# A minibinder against abortive infection protein AbiGI

The target was abortive infection protein AbiGI from Bacillota.

Target sequence: MNQNYKILEKMIESGDGSLSKKDAIANGVPPASFARYVSSNRLVRIRRGVYAKDGAVDDLFQLQRRYQRIVYSGITALYLLRLTDRIPDSIEFTIPKECRVRKESIGCNAICHIENNEELFHLGNVSTGTMFGNNVTCYSKEKMVVEMIRKRDDYDSELFLKAVKTFLNGKDKDMDFLFQYARMRKVEEKVYRILEAMDYED

Starting binder: GRLKLYKRMLRLSKRDEKAHEKDLPEIKQEVEDARRNGSSELPLDQQDYANEYSNYQKNLSWIAFAKEEIKKLQ

The predicted pose of the binder on its target:
């Protein structure tokens, strides 16, 4: 195994199972060597510049293939969106009112929410990568911020503060959508007060 | 109030503007490299550029909006 490949193998093993091109270059791996490693090991691109091993077993991907109307929400969405480091102990999702999901077929620890408003169900969904290299649909980061504020009691303070601060310090926030959604949920002023009061990176 | 939030978001959006200005040429170079080498990632690189450009334009619009709202509130 050449030295460049040893560096890349160590980065995968010591991280979350993914491999960043930017980090590999910062560690001295030439771009051509990175590209050959990705191709030779059949890594899949899960987002720009980030690759992971192809996941033969990916519970979130497989479940959404079985039940195409589920949208990941709650702590599962926060984890998928990189708004928390807390690994979920449950699979949390939302379905529309006419949808049926057999929770016993999921293997336990499923939290299923029903959204009765079709317009609100379809707003603010995004495609995001699982750590196994597949794309799933979940709530957007903006929708999750409003949902956490709206359902404040469902989230402990550590989880809530970390997630909202991470969002506020993040890049490419769609604030117009955030406040549009907050208005539709009739919590716009509460969202303003909480976001304004947050202590985050200046 | 809203003034404090808009000022904070404006500062962060100006940071993001600088990041987009740095990243867009790099992503464009990745597209050109993929085209030159016949890489199978070309369509994905093109989509990445389009997404980054869209985010850059949205950020510029937000900056302009925030500046206007701050003027109204002062």
């Amino acid at each position: 195994m050449n030295q460049n490949y040893k560096i890349l193998e160590k980065m995968i093993e010591s991280g979350d199972g993914s491999l960043s091109k930017k980090d590999a270059i910062a560690n001295g791996v030439p771009p051509a060597s990175f590209a050959r490693y990705v191709s030779s090991n059949r890594l899949v691109r899960i987002r720009r510049g980030v690759y992971a091993k192809d996941g033969a077993v990916d519970d979130l991907f497989q479940l959404q293939r079985r039940y195409q109307r589920i949208v990941y929400s709650g702590i599962t969405a926060l984890y998928l969106l990189r708004l928390t480091d807390r690994i979920p102990d449950s699979i949390e999702f939302t379905i529309p009112k006419e949808c049926r999901v057999r929770k016993e077929s999921i293997g336990c620890n499923a939290i299923c929410h029903i959204e009765n408003n079709e317009e609100l169900f379809h707003l603010g969904n995004v495609s995001t990568g699982t750590m196994f290299g597949n794309n799933v649909t979940c709530y957007s980061k903006e929708k999750m911020v409003v949902e956490m504020i709206r359902k404040r009691d469902d989230y402990d303070s550590e989880l809530f503060l970390k997630a909202v601060k991470t969002f506020l310090n993040g890049k490419d926030k769609d604030m117009d959508f955030l406040f549009q959604y907050a208005r539709m949920r009739k919590v716009e002023e509460k969202v303003y007060r909480i976001l304004e009061a947050m202590d985050y990176e200046d | 109030g809203r003034l404090k939030l808009y000022k904070r978001m404006l500062r962060l959006s100006k940071r993001d503007e600088k990041a987009h200005e740095k990243d867009l040429p790099e992503i464009k170079q990745e597209v050109e490299d993929a085209r030159r080498n016949g890489s199978s990632e070309l369509p994905l690189d093109q989509q990445d550029y389009a997404n980054e450009y869209s985010n850059y334009q949205k950020n510029l619009s937000w900056i302009a909006f925030a500046k206007e709202e701050i003027k109204k509130l002062q």

All structures and effects described here came from comparing computed models, and none was measured.

## Helix 1 at the target's M175 and Y192

The first variant, M9->F + D33->E + S54->A, greatly improved predicted binding and became the parent. In binder helix 1, F9 packed against target K173 and M175, as methionine had. Nearby, binder Y6 gained packing on target F179, and binder R2 a salt bridge to target E196. Positions 33 and 54 made no steady contact. The aromatic ring may have seated the helix better, though its effect was not isolated.

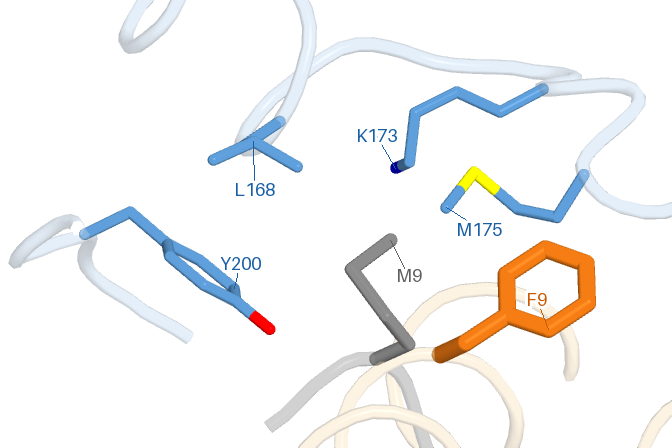
M9->F with target L168, K173, M175 and Y200; close-ups show old side chains in gray, new ones in orange and target residues in blue. Only one of the repeated predictions is pictured each time, with dashes for its possible hydrogen bonds; a bond that most other predictions lack is treated as absent in the text.

With Y6->N + P25->A + A50->E, predicted binding fell sharply. Binder Y6 had packed on target F179 and Y192 and hydrogen-bonded to Y192, whereas asparagine only grazed Y192. The other substitutions lay away from the target.

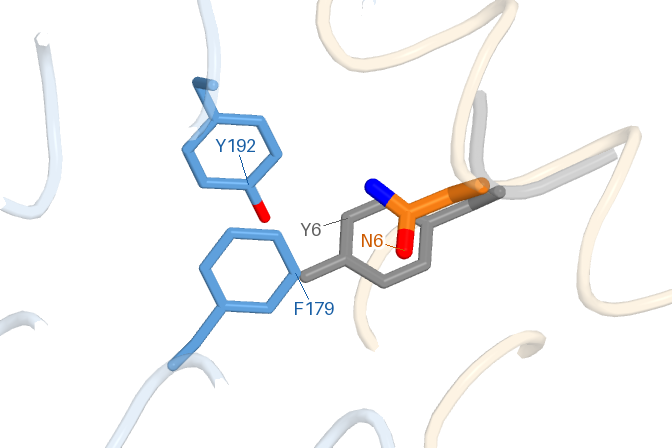
Y6->N with target F179 and Y192.

Y6->N alone also greatly reduced predicted binding. The same contacts disappeared, as did the bridge from binder R2 to target E196. This substitution was therefore enough to cause a large loss, probably because a short amide cannot cover aromatic neighbors as tyrosine does.

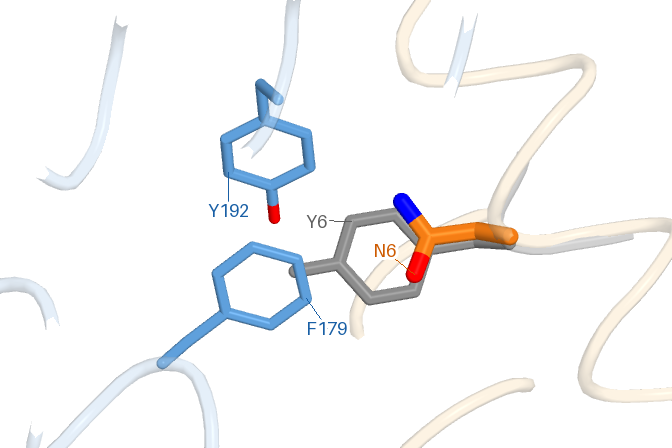
The single substitution Y6->N with target F179 and Y192.

## The binder's loop and helix 2

G38->K + S40->P + N59->D reduced predicted binding. In helix 2, N59 had only brushed target D172, and aspartate placed a like charge beside it. Repulsion was one plausible cause. The loop substitutions made no steady target contact, but exchanging a flexible glycine and adding a rigid proline could also have strained the binder.

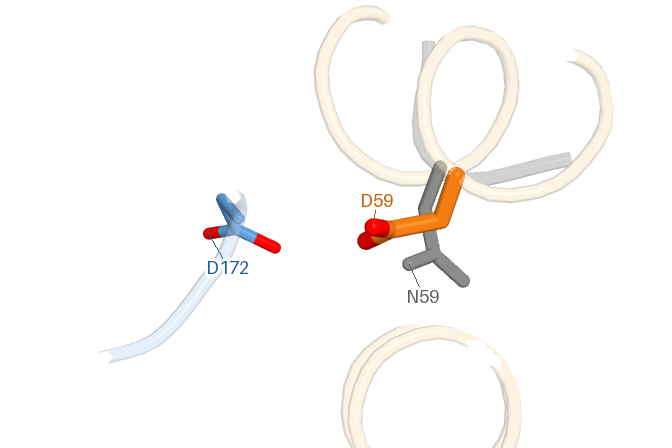
N59->D with target D172.

Predicted binding dropped steeply for F9->L + E41->A + E52->K, and the model could not place the binder with confidence. In the parent, F9 had packed on target K173 and M175, and E41 had formed a salt bridge with target R45 and a hydrogen bond with target Y51. Binder E52 had scarcely reached target K171. Alanine could make neither of E41's bonds, but the loss could not be assigned to one substitution.

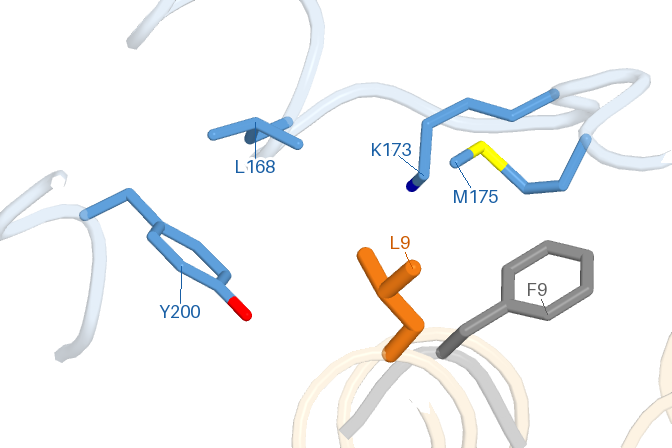
F9->L with target L168, K173, M175 and Y200.

A66->L improved predicted binding and was carried forward. Neither side chain at this helix 2 position touched the target steadily, so direct contacts did not explain the gain. Elsewhere, binder L12 gained packing on target L168, binder A19 packed on target K171, and binder D16 bridged to target K173, while some other contacts lapsed. Leucine may have acted indirectly, by altering how the binder's helices sat together.

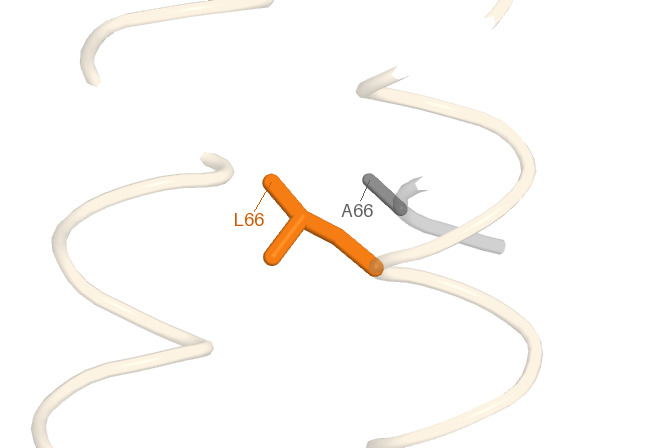
A66->L, with no target residue close enough to be drawn.

## Charged positions on both helices

L12->D + E41->K + K58->E greatly reduced predicted binding and left no reliable pose. Binder L12 had packed on target L168, binder E41 had paired with target R45, and binder K58 with target D174. The variant put a charge at a hydrophobic contact and reversed the binder's side of both salt bridges. Any of these changes could have been costly.

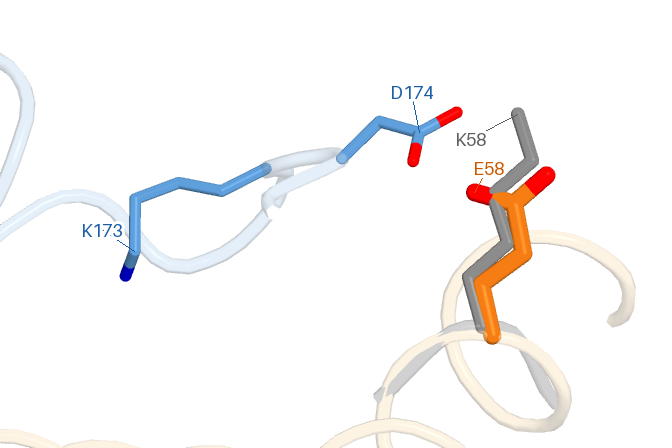
K58->E with target K173 and D174, the variant laid onto the parent's pose.

R2->A by itself caused a large reduction in predicted binding. Near the start of helix 1, R2 had bridged to target E189 and E196 and packed on target Y192, while alanine made no steady contact. Binder Y6 also lost its hydrogen bond to Y192, and binder L5 its packing on target L195. The long, positive side chain appeared to anchor this end of the helix.

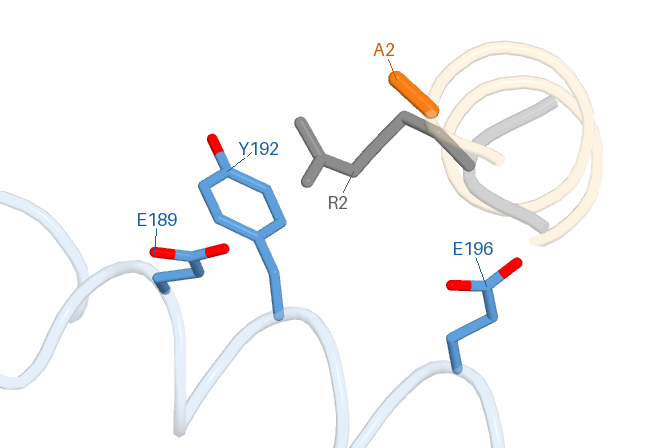
R2->A with target E189, Y192 and E196.

After E52->I, predicted binding was essentially unchanged, and the parent was kept. In this parent, E52 formed a salt bridge with target K171 but also lay near the negative target D172. Isoleucine gave up both and made only glancing contact with target R48. The lost attraction and the relieved repulsion may have offset each other.

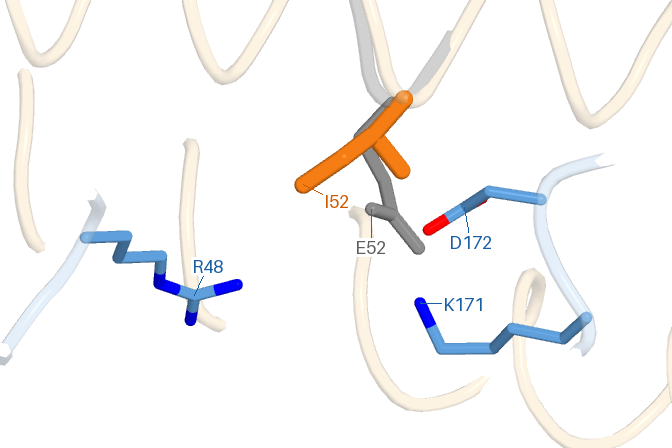
E52->I with target R48, K171 and D172.

R2->E reduced predicted binding severely, with no dependable placement of the binder. Where arginine had paired with target E189 and E196, glutamate would face its own charge. Together with the alanine result, this suggested that the site favored a long, positive side chain.

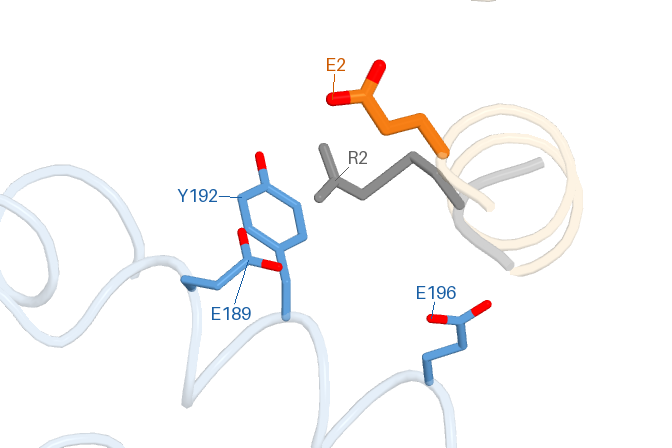
R2->E with target E189, Y192 and E196.

For D16->E + E41->W + N55->K, predicted binding was greatly reduced and the binder adopted a different pose. Binder D16 had packed on target K171 and bridged to K173, whereas E16 bridged to K171. W41 and K55 made no steady contact, so the hydrogen bonds to target Y51 and D172 and the bridge to target R45 were gone. Because the whole binder moved, these losses could have been either cause or consequence.

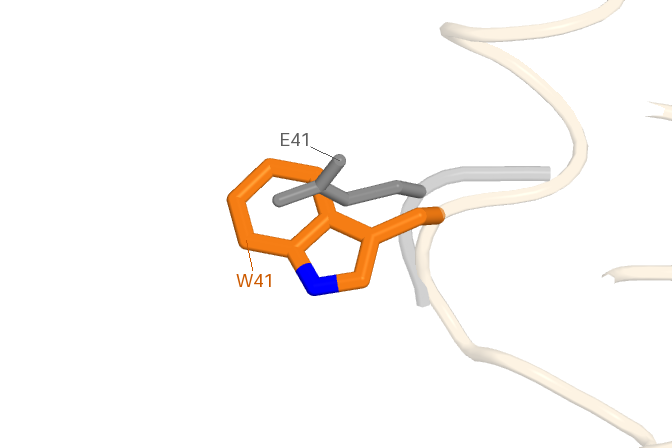
E41->W, the parent laid onto the new pose, with no target residue close enough to be drawn.

D23->A + E41->I + K58->V likewise lowered predicted binding greatly, and its pose was uncertain. Nonpolar side chains replaced the binder's salt-bridge partners for target K171, R45 and D174, respectively. These charges probably mattered collectively, though their separate shares remained unknown.

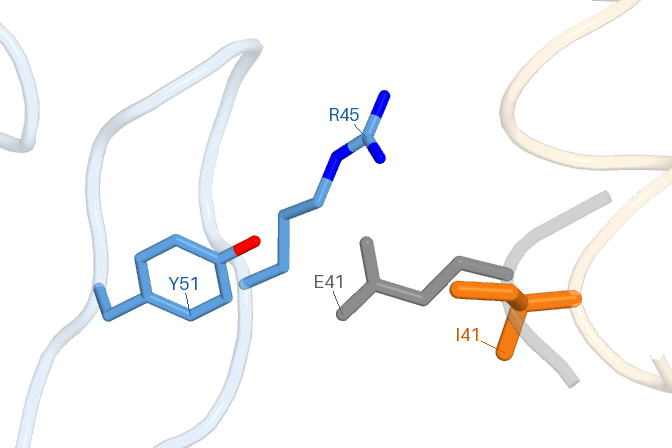
E41->I with target R45 and Y51, the variant laid onto the parent's pose.

## Helix 1 at the target's L168 and L195

On its own, F9->L reduced predicted binding. Phenylalanine had packed on target M175, but leucine made only marginal contact with target L168, and binder L12 lost its packing there. Hydrophobicity alone seemed insufficient without the ring's size and flat face.

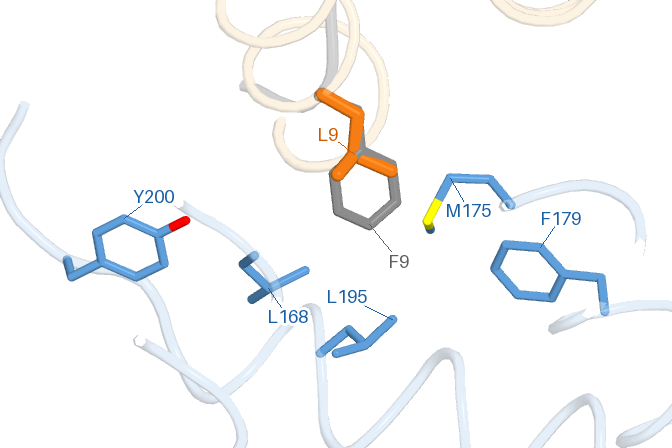
F9->L with target L168, M175, F179, L195 and Y200.

A large fall in predicted binding followed L5->R + L12->A + D16->S, which the model could not confidently position. Binder L5 had nestled against target Y192, L195, E196 and Y200, a largely nonpolar setting likely to suit arginine poorly. The smaller A12 and S16 would also be expected to give up packing on target L168 and the bridge to target K173.

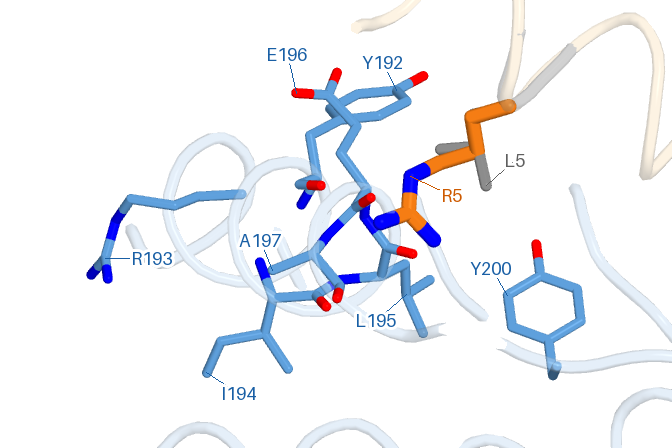
L5->R with target Y192 through A197 and Y200, the variant laid onto the parent's pose.

R8->Y + F9->W + D45->Q improved predicted binding and was adopted. Where F9 had packed on target M175, W9 reached target L168, M175, F179, Y192 and L195. Binder Y8 retained packing on target Y200 but gave up arginine's bridge to target E201. Binder Q45 barely met target R45, which lost its salt bridges to binder positions 45 and 41. Fuller occupation of the hydrophobic patch by tryptophan was the likeliest explanation and fitted the other results at position 9, although it was not tested alone.

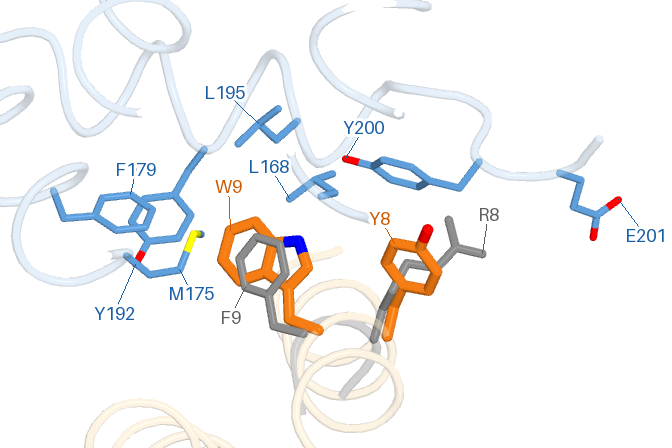
F9->W and R8->Y with target L168, M175, F179, Y192, L195, Y200 and E201.

## The interface as a whole

That last variant was the best overall, with a confidently modelled interface and predicted binding greatly improved over the start. It carried R8->Y + M9->W + D33->E + D45->Q + S54->A + A66->L.

Final binder: GRLKLYKYWLRLSKRDEKAHEKDLPEIKQEVEEARRNGSSELPLQQQDYANEYANYQKNLSWIAFLKEEIKKLQ

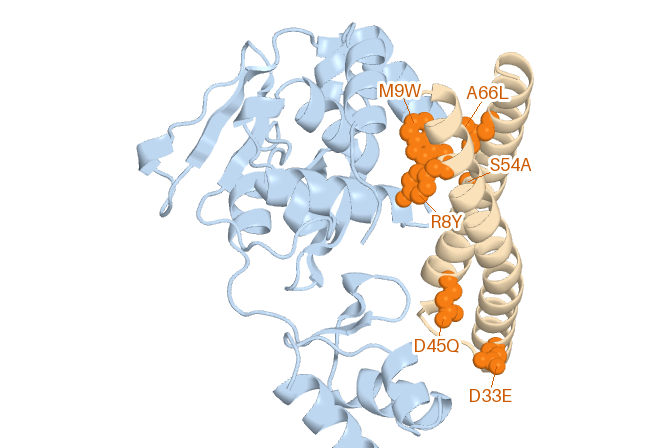
The final complex, with the target pale blue, the binder pale orange and side chains that differ from the start as orange spheres.

The predictions favored a binder anchored through helix 1. The clearest preferences were arginine at position 2, between target E189 and E196, tyrosine at 6 against target Y192, and a large aromatic at 9 in the patch around target M175. Leucine at 66 helped without touching the target.

Evidence from combined substitutions also favored keeping binder L5 and L12 hydrophobic, D16 and D23 acidic beside target K173 and K171, and K58 positive beside target D174. Every variant that replaced binder E41, the partner of target Y51, fared much worse, though always with other changes present. Not every salt bridge was needed, since those of binder R8, D45 and E52 could be given up.

The predictions argued against small or acidic residues at binder position 2, against shrinking the aromatics at 6 and 9, and, more tentatively, against placing like charges beside target R45, D172 or D174.